# Antibody variants against the pyocin activator protein PrtN

Target, PrtN from Pseudomonadota: MSTPPDPTLAAALERELFARFGPLLGGDDLWGALGYPSMEAFRQALARNQLPVPVFPLPHRRGKFALVKDVAQWLAACRATATRPTPYSCLP

Starting antibody Fv: VH: EVQLVQSGAEVKKPGESLKISCKGSGYDFTSSSIGWVRQMPGKGLEWMGMIQPGNSFTRYSPSFQGQVTISADKSITTAYLQWSSLKASDTAMYYCARDGFFGHFGIMAPWGQGTLVTVSS VL: DIVMTQTPLSSPVTLGQPASISCRSSQSLLDALGQTLLSWLQQRPGQPPRLLIYKVSNRASGVPDRFSGSGAGTDFTLKISRVEAEDVGVYYCMQRSLSPSTFGGGTKVEIK

Co-folded model of the target and the binder:
């Protein structure tokens, strides 16, 4: 269970990410946004069901995608954990 | 190695259409964005826009919105920049570059070799 | 759009002497994630741009250590500690912290 995200930060991140990527993150920007060092590390986490946001395929598209909204909320929660003492951590 | 190879120089007349290409190799083409940059003769660099080939999402600089079309054909790992009706002011060197944001440390690299477009009557 | 202003426009330098190029943004380039996506590019005569520095101060692969970047917020600097003949060209700063990406107007480095 993650720390609730700062709604102002989550909204700002979602707006910025949407402007850059539209509603979906995929490919190198997906594993990069989630903090993985490579596509291979991302695939290992996917196989172990350890990803911090829902990741899904699309019909007739190669690879996996995440909603920008979900990634923005997760990033905001991670930052909230880092900026104050808390019993919670940002987890996959 | 990651490479971007652009189509050759073009000499066109005003009013003609044009589509120039940028072929990527050495990486998963659908995993990274391709950006386009204009350099007018003797001038600096201007970011025109980008495409994510995996989902075809495009974004344009406001100065270029409605002036050009950016597209991609992922089956041949190629991005395109096209005009429906060229103007003399479109005379410039055009570059493509791999345009990462989170992936690859947010680097805009590598760059293609450039395509010179000359539009004159 | 973020305006990137470079000074000087031209920097004639004696071989072996330092050069310093300034880039100023119209808004802070510190993004919501605490990153500053400011890059420096080199364009040698007749060549495409080449990445030199990313994230303010990180040298790209193959870039000699005579190139260094520094700065924060709105003010950034590229330094060449000892200019060599091969350093002739135009240098651009580029920001990617705020959409759309924008470039500075360029600084020409030349040997006098």
């Amino acid at each position: 269970m993650s720390t609730p995200p700062d709604p102002t930060l989550a909204a700002a991140l979602e707006r910025e990410l949407f402007a850059r990527f539209g509603p979906l993150l995929g490919g190198d920007d997906l594993w990069g946004a989630l903090g993985y060092p490579s596509m291979e590390a991302f695939r290992q986490a996917l196989a172990r069901n350890q990803l911090p946001v829902p990741v899904f395929p699309l019909p007739h598209r190669r690879g996996k995608f995440a909603l920008v909204k979900d990634v923005a909320q997760w990033l905001a929660a991670c930052r909230a954990t880092a900026t104050r003492p808390t019993p919670y951590s940002c987890l996959p | 190695e990651v490479q971007l190879v652009q189509s050759g120089a073009e000499v066109k007349k005003p009013g003609e259409s044009l589509k120039i290409s940028c072929k990527g190799s050495g990486y998963d083409f659908t995993s990274s964005s391709i950006g386009w940059v204009r350099q007018m003769p003797g001038k600096g660099l201007e970011w025109m826009g980008m495409i994510q080939p995996g989902n075809s999402f495009t974004r344009y600089s406001p100065s270029f919105q409605g002036q050009v079309t950016i597209s991609a054909d992922k089956s041949i790992t190629t991005a395109y920049l096209q005009w429906s009706s060229l103007k003399a002011s479109d005379t410039a060197m055009y570059y493509c570059a791999r345009d990462g944001f989170f992936g690859h440390f947010g680097i805009m690299a590598p760059w293609g070799q450039g395509t010179l477009v000359t539009v004159s009557s | 759009d973020i305006v990137m202003t470079q000074t000087p426009l031209s920097s004639p330098v004696t071989l072996g002497q330092p050069a310093s190029i300034s880039c100023r943004s119209s808004q802070s380039l510190l993004d919501a994630l605490g990153q500053t996506l400011l890059s420096w590019l080199q364009q040698r005569p007749g060549q495409p741009p080449r990445l030199l520095i990313y994230k303010v101060s990180n040298r790209a692969s193959g870039v000699p250590d005579r190139f260094s970047g520094s700065g924060a917020g709105t003010d950034f600097t590229l330094k060449i500690s000892r200019v060599e003949a091969e350093d002739v060209g135009v240098y651009y700063c580029m920001q990617r912290s705020l959409s759309p990406s924008t470039f500075g107007g360029g600084t020409k480095v030349e040997i006098k």

Numbering runs sequentially along each chain, and antibody residues are labelled heavy or light. The site on PrtN is largely helical. At the start, the heavy chain covers target Leu17 and Phe21 and the acidic pair Asp28 and Asp29, and reaches a loop at Arg62. The light chain meets target Leu13, Leu75 and Arg79, and both chains contact target Arg20.

All structures are predictions, and effects on binding are read from their interface scores rather than measured. Each candidate is compared with the parent sequence, the best design up to that point.

## Heavy H104P + light S99V

Heavy His104 lies against target Asp28 and hydrogen-bonds to it, while light Ser99 grazes target Arg20. The candidate is superior by the score and becomes the parent sequence.

Heavy Pro104 rests on target Trp31, and light Val99 covers target Ala19 and Arg20. Light Ala32 gains a backbone hydrogen bond to target Glu16, while heavy Gly103 and light Ser97 lose theirs to the target. Added nonpolar contact and a stiffer CDR-H3 may outweigh those losses, though neither swap is tested alone.

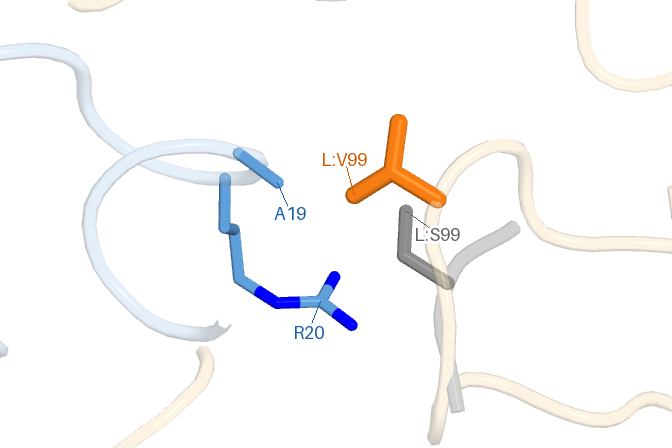
Light S99V beside target Ala19 and Arg20, with the old side chain gray, the new one orange and the target blue. The close-ups each come from a single predicted structure, whose polar contacts are dashed; a bond that most other predictions lack is treated as absent in the text.

## Heavy G54D + G100A

Heavy Gly54 skims target Arg61, Arg62 and Phe65, and heavy Gly100 just reaches target Asp29. By the score, this pair is inferior.

Heavy Asp54 leans on target Phe65, heavy Ala100 adds no contact, and heavy Arg59 loses its bond to the backbone of target Phe18. A carboxylate may be a poor partner for that ring, or either loop may need glycine's flexibility.

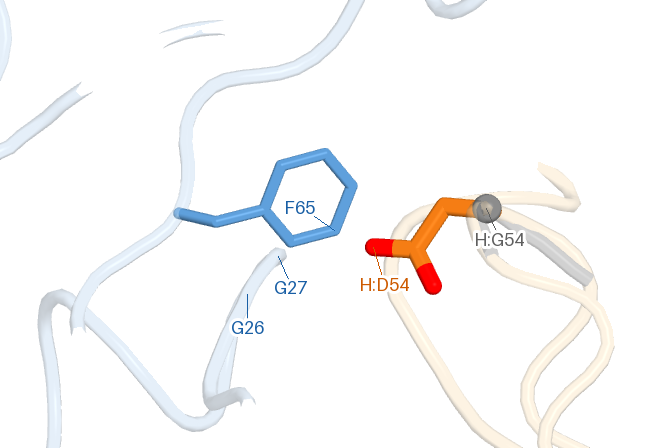
Heavy G54D with target Gly26, Gly27 and Phe65.

## Heavy S31G + light S101G

Heavy Ser31 hydrogen-bonds to target Asp28 through both backbone and side chain, and light Ser101 brushes target Arg20. Trimming them to glycine gives an inferior score.

Heavy Gly31 keeps only the backbone bond, and light Gly101 has no lasting contact. The missing hydroxyl beside target Asp28 is a plausible cost.

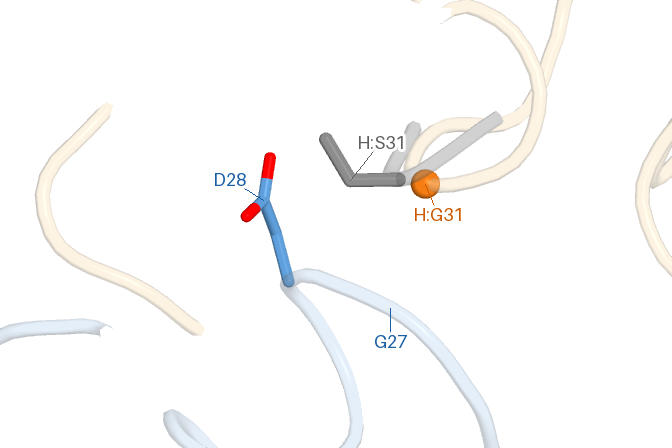
Heavy S31G with target Gly27 and Asp28.

## Heavy P104I + light R96Q

Heavy Pro104 sits on target Trp31. Light Arg96 makes a backbone hydrogen bond to target Arg20, despite their like charges. The candidate is far inferior by the score.

No reliable complex is predicted, so contacts cannot explain the result. Losing proline's constraint on the loop may outweigh any relief of charge repulsion.

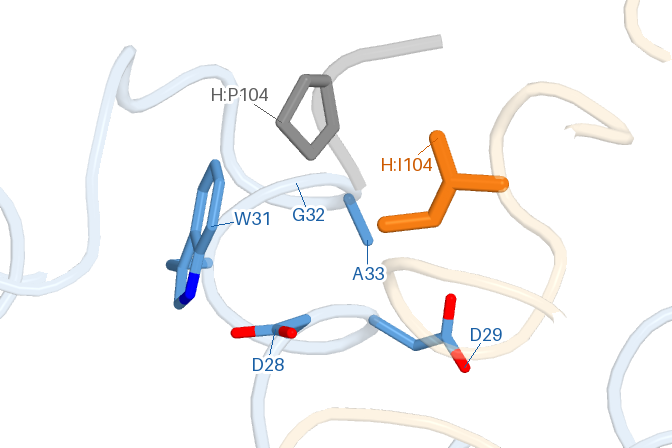
Heavy P104I, overlaid on the parent sequence's pose, near target Asp28, Trp31 and Gly32.

## Heavy R59Y + light V99F

Heavy Arg59 hydrogen-bonds to the backbone of target Phe18 and Ala19, and light Val99 lies over target Ala19 and Arg20. The aromatic pair scores as inferior.

Heavy Tyr59 loses those bonds and hardly reaches target Ala19, while light Phe99 retains only target Arg20. Arginine's long, flexible side chain probably suits these backbone carbonyls better than a rigid ring does.

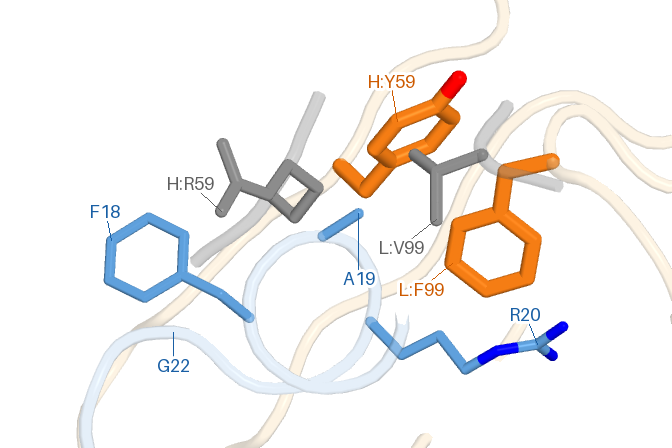
Heavy R59Y + light V99F around target Phe18, Ala19 and Arg20.

## Heavy G103E + P104W

Heavy Gly103 is in faint contact with target Gly32, next to where heavy Pro104 meets target Trp31. The score is far inferior after these swaps.

The antibody cannot be placed with confidence. The added bulk may crowd the target helix, and glutamate brings negative charge toward an already acidic patch.

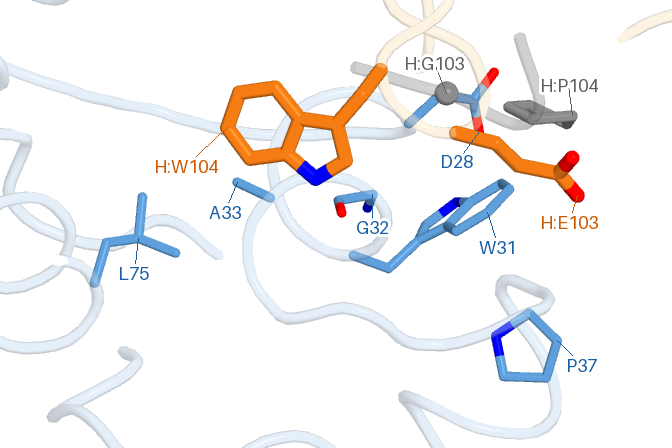
Heavy G103E + P104W, overlaid on the parent sequence's pose, near target Trp31, Gly32 and Pro37.

## Heavy F57M + light S97F

Heavy Phe57 lies across target Phe21 and Gly22, whereas light Ser97 only skirts target Arg20. This candidate proves far inferior by the score.

Its predicted placement is too uncertain to yield contacts. Methionine lacks a flat face to lay over the target glycine, and the new light-chain ring may not fit, so either swap could be responsible.

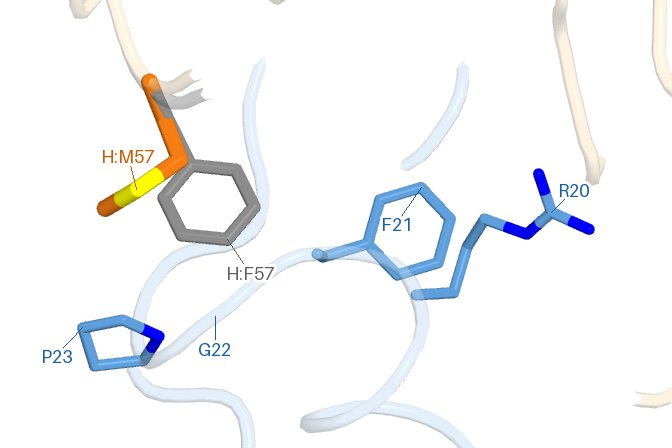
Heavy F57M with target Arg20, Phe21, Gly22 and Pro23.

## Heavy F102Y + P104A

Heavy Phe102 nestles among target Leu17, Asp29, Gly32 and Ala33, its backbone bonded to Asp29. Heavy Pro104 contacts target Trp31. The result is far inferior by the score.

No dependable binding arrangement emerges. Tyrosine may bury a hydroxyl in a snug, mostly nonpolar pocket, and alanine may loosen the loop.

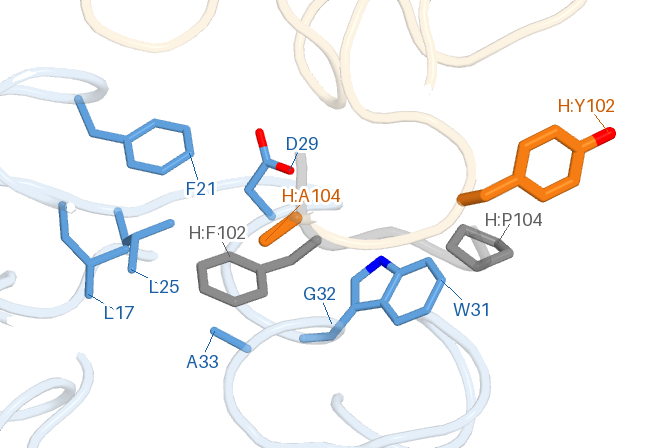
Heavy F102Y + P104A, overlaid on the parent sequence's pose, among target Leu17, Asp29, Trp31 and Ala33.

## Heavy Q52N + G54R

Heavy Gln52 hydrogen-bonds to the backbone of target Phe21, and heavy Gly54 lies at the fringe of target Arg61, Arg62 and Phe65. The score rates this candidate inferior.

Heavy Asn52 loses the bond, probably because it is shorter. Heavy Arg54 reaches target Gly26 and Phe65, but heavy Asn55 leaves that ring, and heavy Ser31 and Ser32 give up part of their bonding to target Asp28. The new bulk may displace its neighbours.

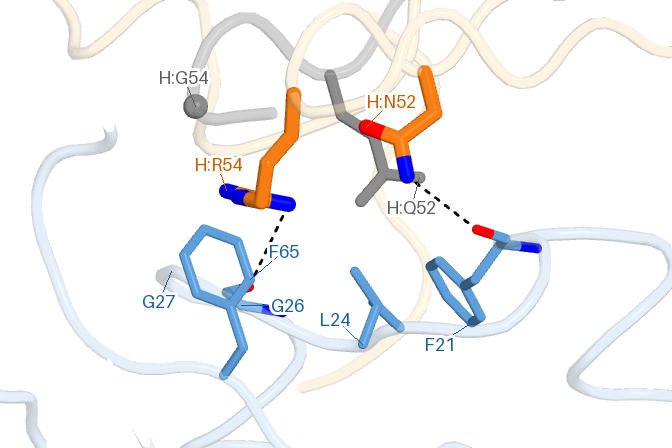
Heavy Q52N + G54R with target Phe21, Gly26 and Phe65.

## Light A32N + V99S

Light Ala32 touches target Ala12 and Leu13 and bonds through its backbone to target Glu16. Light Val99 covers target Ala19 and Arg20. The score is essentially unchanged, and the parent sequence stays.

Light Asn32 meets target Leu9 and Leu13 and hydrogen-bonds to target Glu16 and Arg79, while light Ser99 gives up valine's packing. A gain and a loss may cancel, or both swaps may matter little.

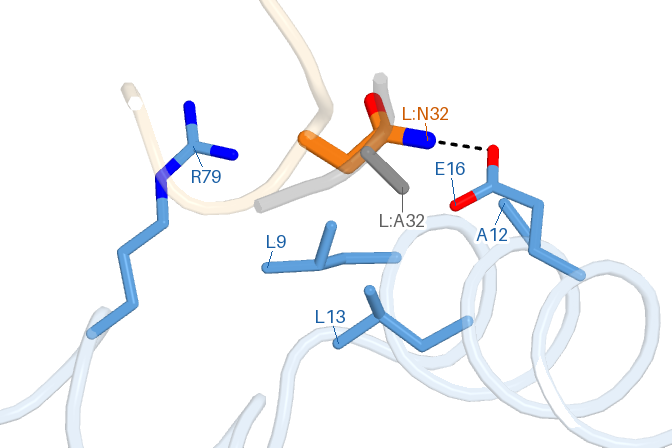
Light A32N among target Leu9, Leu13, Glu16 and Arg79.

## Heavy F101K + F102L

Heavy Phe101 presses on target Arg20 and Phe21, and heavy Phe102 fills the pocket by target Leu17 and Ala33. Both backbones bond to target Asp29. Replacing the rings leaves a far inferior score.

The prediction offers no trustworthy interface. Lysine would put positive charge beside target Arg20, and leucine may underfill the pocket.

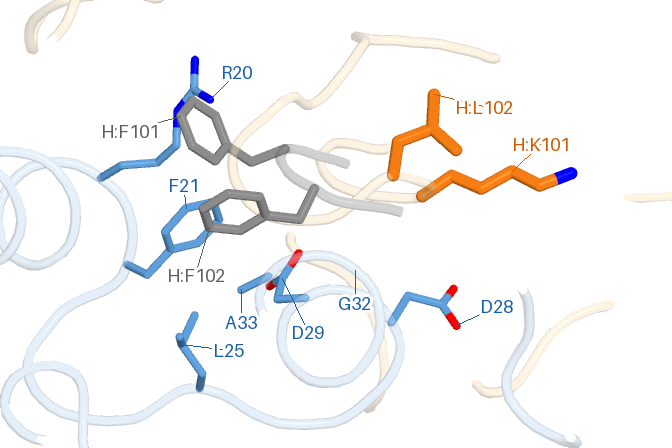
Heavy F101K + F102L with target Arg20, Phe21, Asp29 and Ala33.

## Heavy D28N + F101R

Heavy Asp28 forms a salt bridge with target Arg62, and heavy Phe101 rests against target Arg20 and Phe21. By the score, the candidate is far inferior.

Its position on the target is unresolved. Asparagine cannot keep the salt bridge, and arginine may be repelled by target Arg20, but the effects cannot be separated.

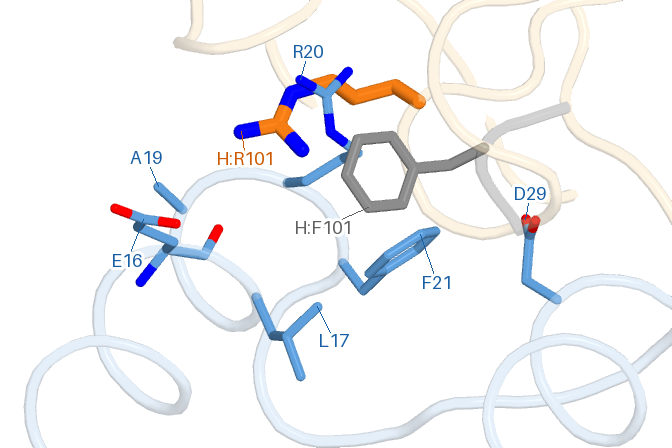
Heavy F101R, overlaid on the parent sequence's pose, near target Arg20, Phe21 and Asp29.

## Heavy D99E + light S101N

Heavy Asp99 has no consistent target contact, and light Ser101 only brushes target Arg20. This pair is superior by the score, and both swaps enter the parent sequence.

Light Asn101 hydrogen-bonds to target Arg20, and heavy Glu99 just reaches target Arg20 and Asp29. The charge of light Arg96 also no longer sits close to that arginine. Together, the longer side chains seem to give it better polar surroundings.

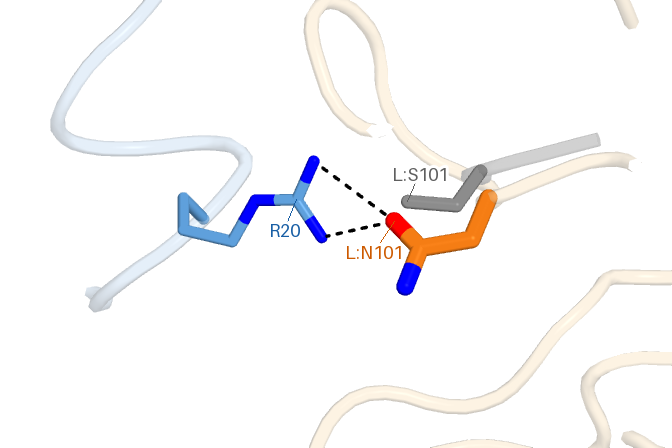
Light S101N beside target Arg20.

## Heavy F101L + light N101S

Heavy Phe101 now contacts target Arg20, Phe21 and Asp29, and light Asn101 hydrogen-bonds to target Arg20. The swaps produce a far inferior score.

Heavy Leu101 still meets target Arg20 and Phe21 and keeps the backbone bond to target Asp29, but no longer packs against that residue. Light Ser101 loses steady contact. The drop exceeds the gain that came with light Asn101, which suggests that leucine is an incomplete substitute for the ring.

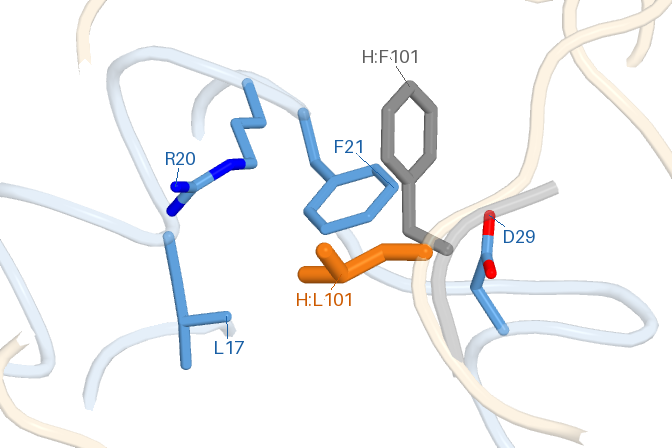
Heavy F101L with target Leu17, Arg20, Phe21 and Asp29.

## Heavy F105K + light S97T

Heavy Phe105 lies against target Asp28 and Trp31, and light Ser97 grazes target Arg20. The candidate comes out superior by the score, and both swaps are kept.

Heavy Lys105 preserves the packing and adds a salt bridge to target Asp28, while light Thr97 remains marginal. Lysine is the likelier contributor, since its hydrocarbon stem can lie along the tryptophan while its amine meets the acid, but no candidate isolates it.

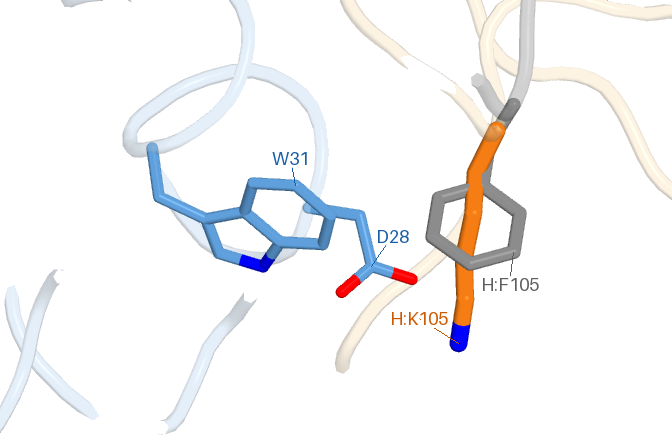
Heavy F105K with target Asp28 and Trp31.

## Heavy D99E + H104P + F105K with light S97T + S99V + S101N

This combination is the best of the series. It is far superior to the start by the score, and its interface is predicted with confidence.

Final sequence: VH: EVQLVQSGAEVKKPGESLKISCKGSGYDFTSSSIGWVRQMPGKGLEWMGMIQPGNSFTRYSPSFQGQVTISADKSITTAYLQWSSLKASDTAMYYCAREGFFGPKGIMAPWGQGTLVTVSS VL: DIVMTQTPLSSPVTLGQPASISCRSSQSLLDALGQTLLSWLQQRPGQPPRLLIYKVSNRASGVPDRFSGSGAGTDFTLKISRVEAEDVGVYYCMQRTLVPNTFGGGTKVEIK

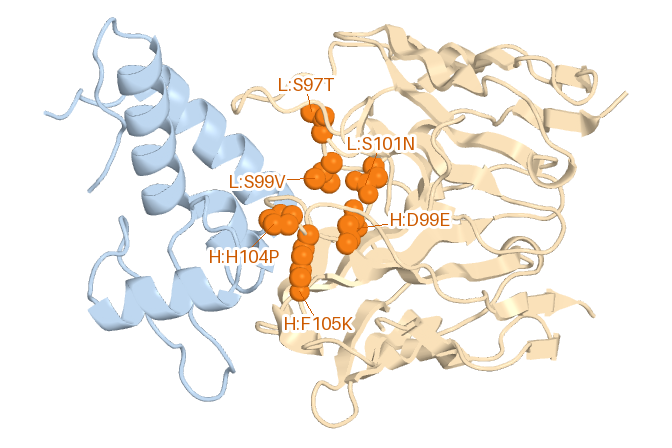
The whole final complex, with the target pale blue, the antibody pale orange and side chains that differ from the start as orange spheres.

## What PrtN wants from a binder

The predictions favor an aromatic core in CDR-H3, with heavy Phe101 on target Arg20 and Phe21, heavy Phe102 between target Leu17, Gly32 and Ala33, and both backbones bonded to target Asp29. Beside it, they favor a compact, rigid heavy Pro104 on target Trp31. Target Asp28 is best served by a positive heavy Lys105 and the hydroxyls of heavy Ser31 and Ser32.

Along target Phe18 to Gly22, the preferred designs offer long hydrogen-bond donors at heavy Gln52 and Arg59, a flat ring at heavy Phe57 and an amide at light Asn101. Light Val99 adds packing, though serine there scores comparably when paired with light Asn32.

The predictions disfavor positive charge or leucine in place of the core rings, replacing heavy Pro104, adding side chains at heavy Gly54 or Gly103, and shortening the polar residues that reach the target. Because every candidate pairs swaps, each preference at a single position remains an inference.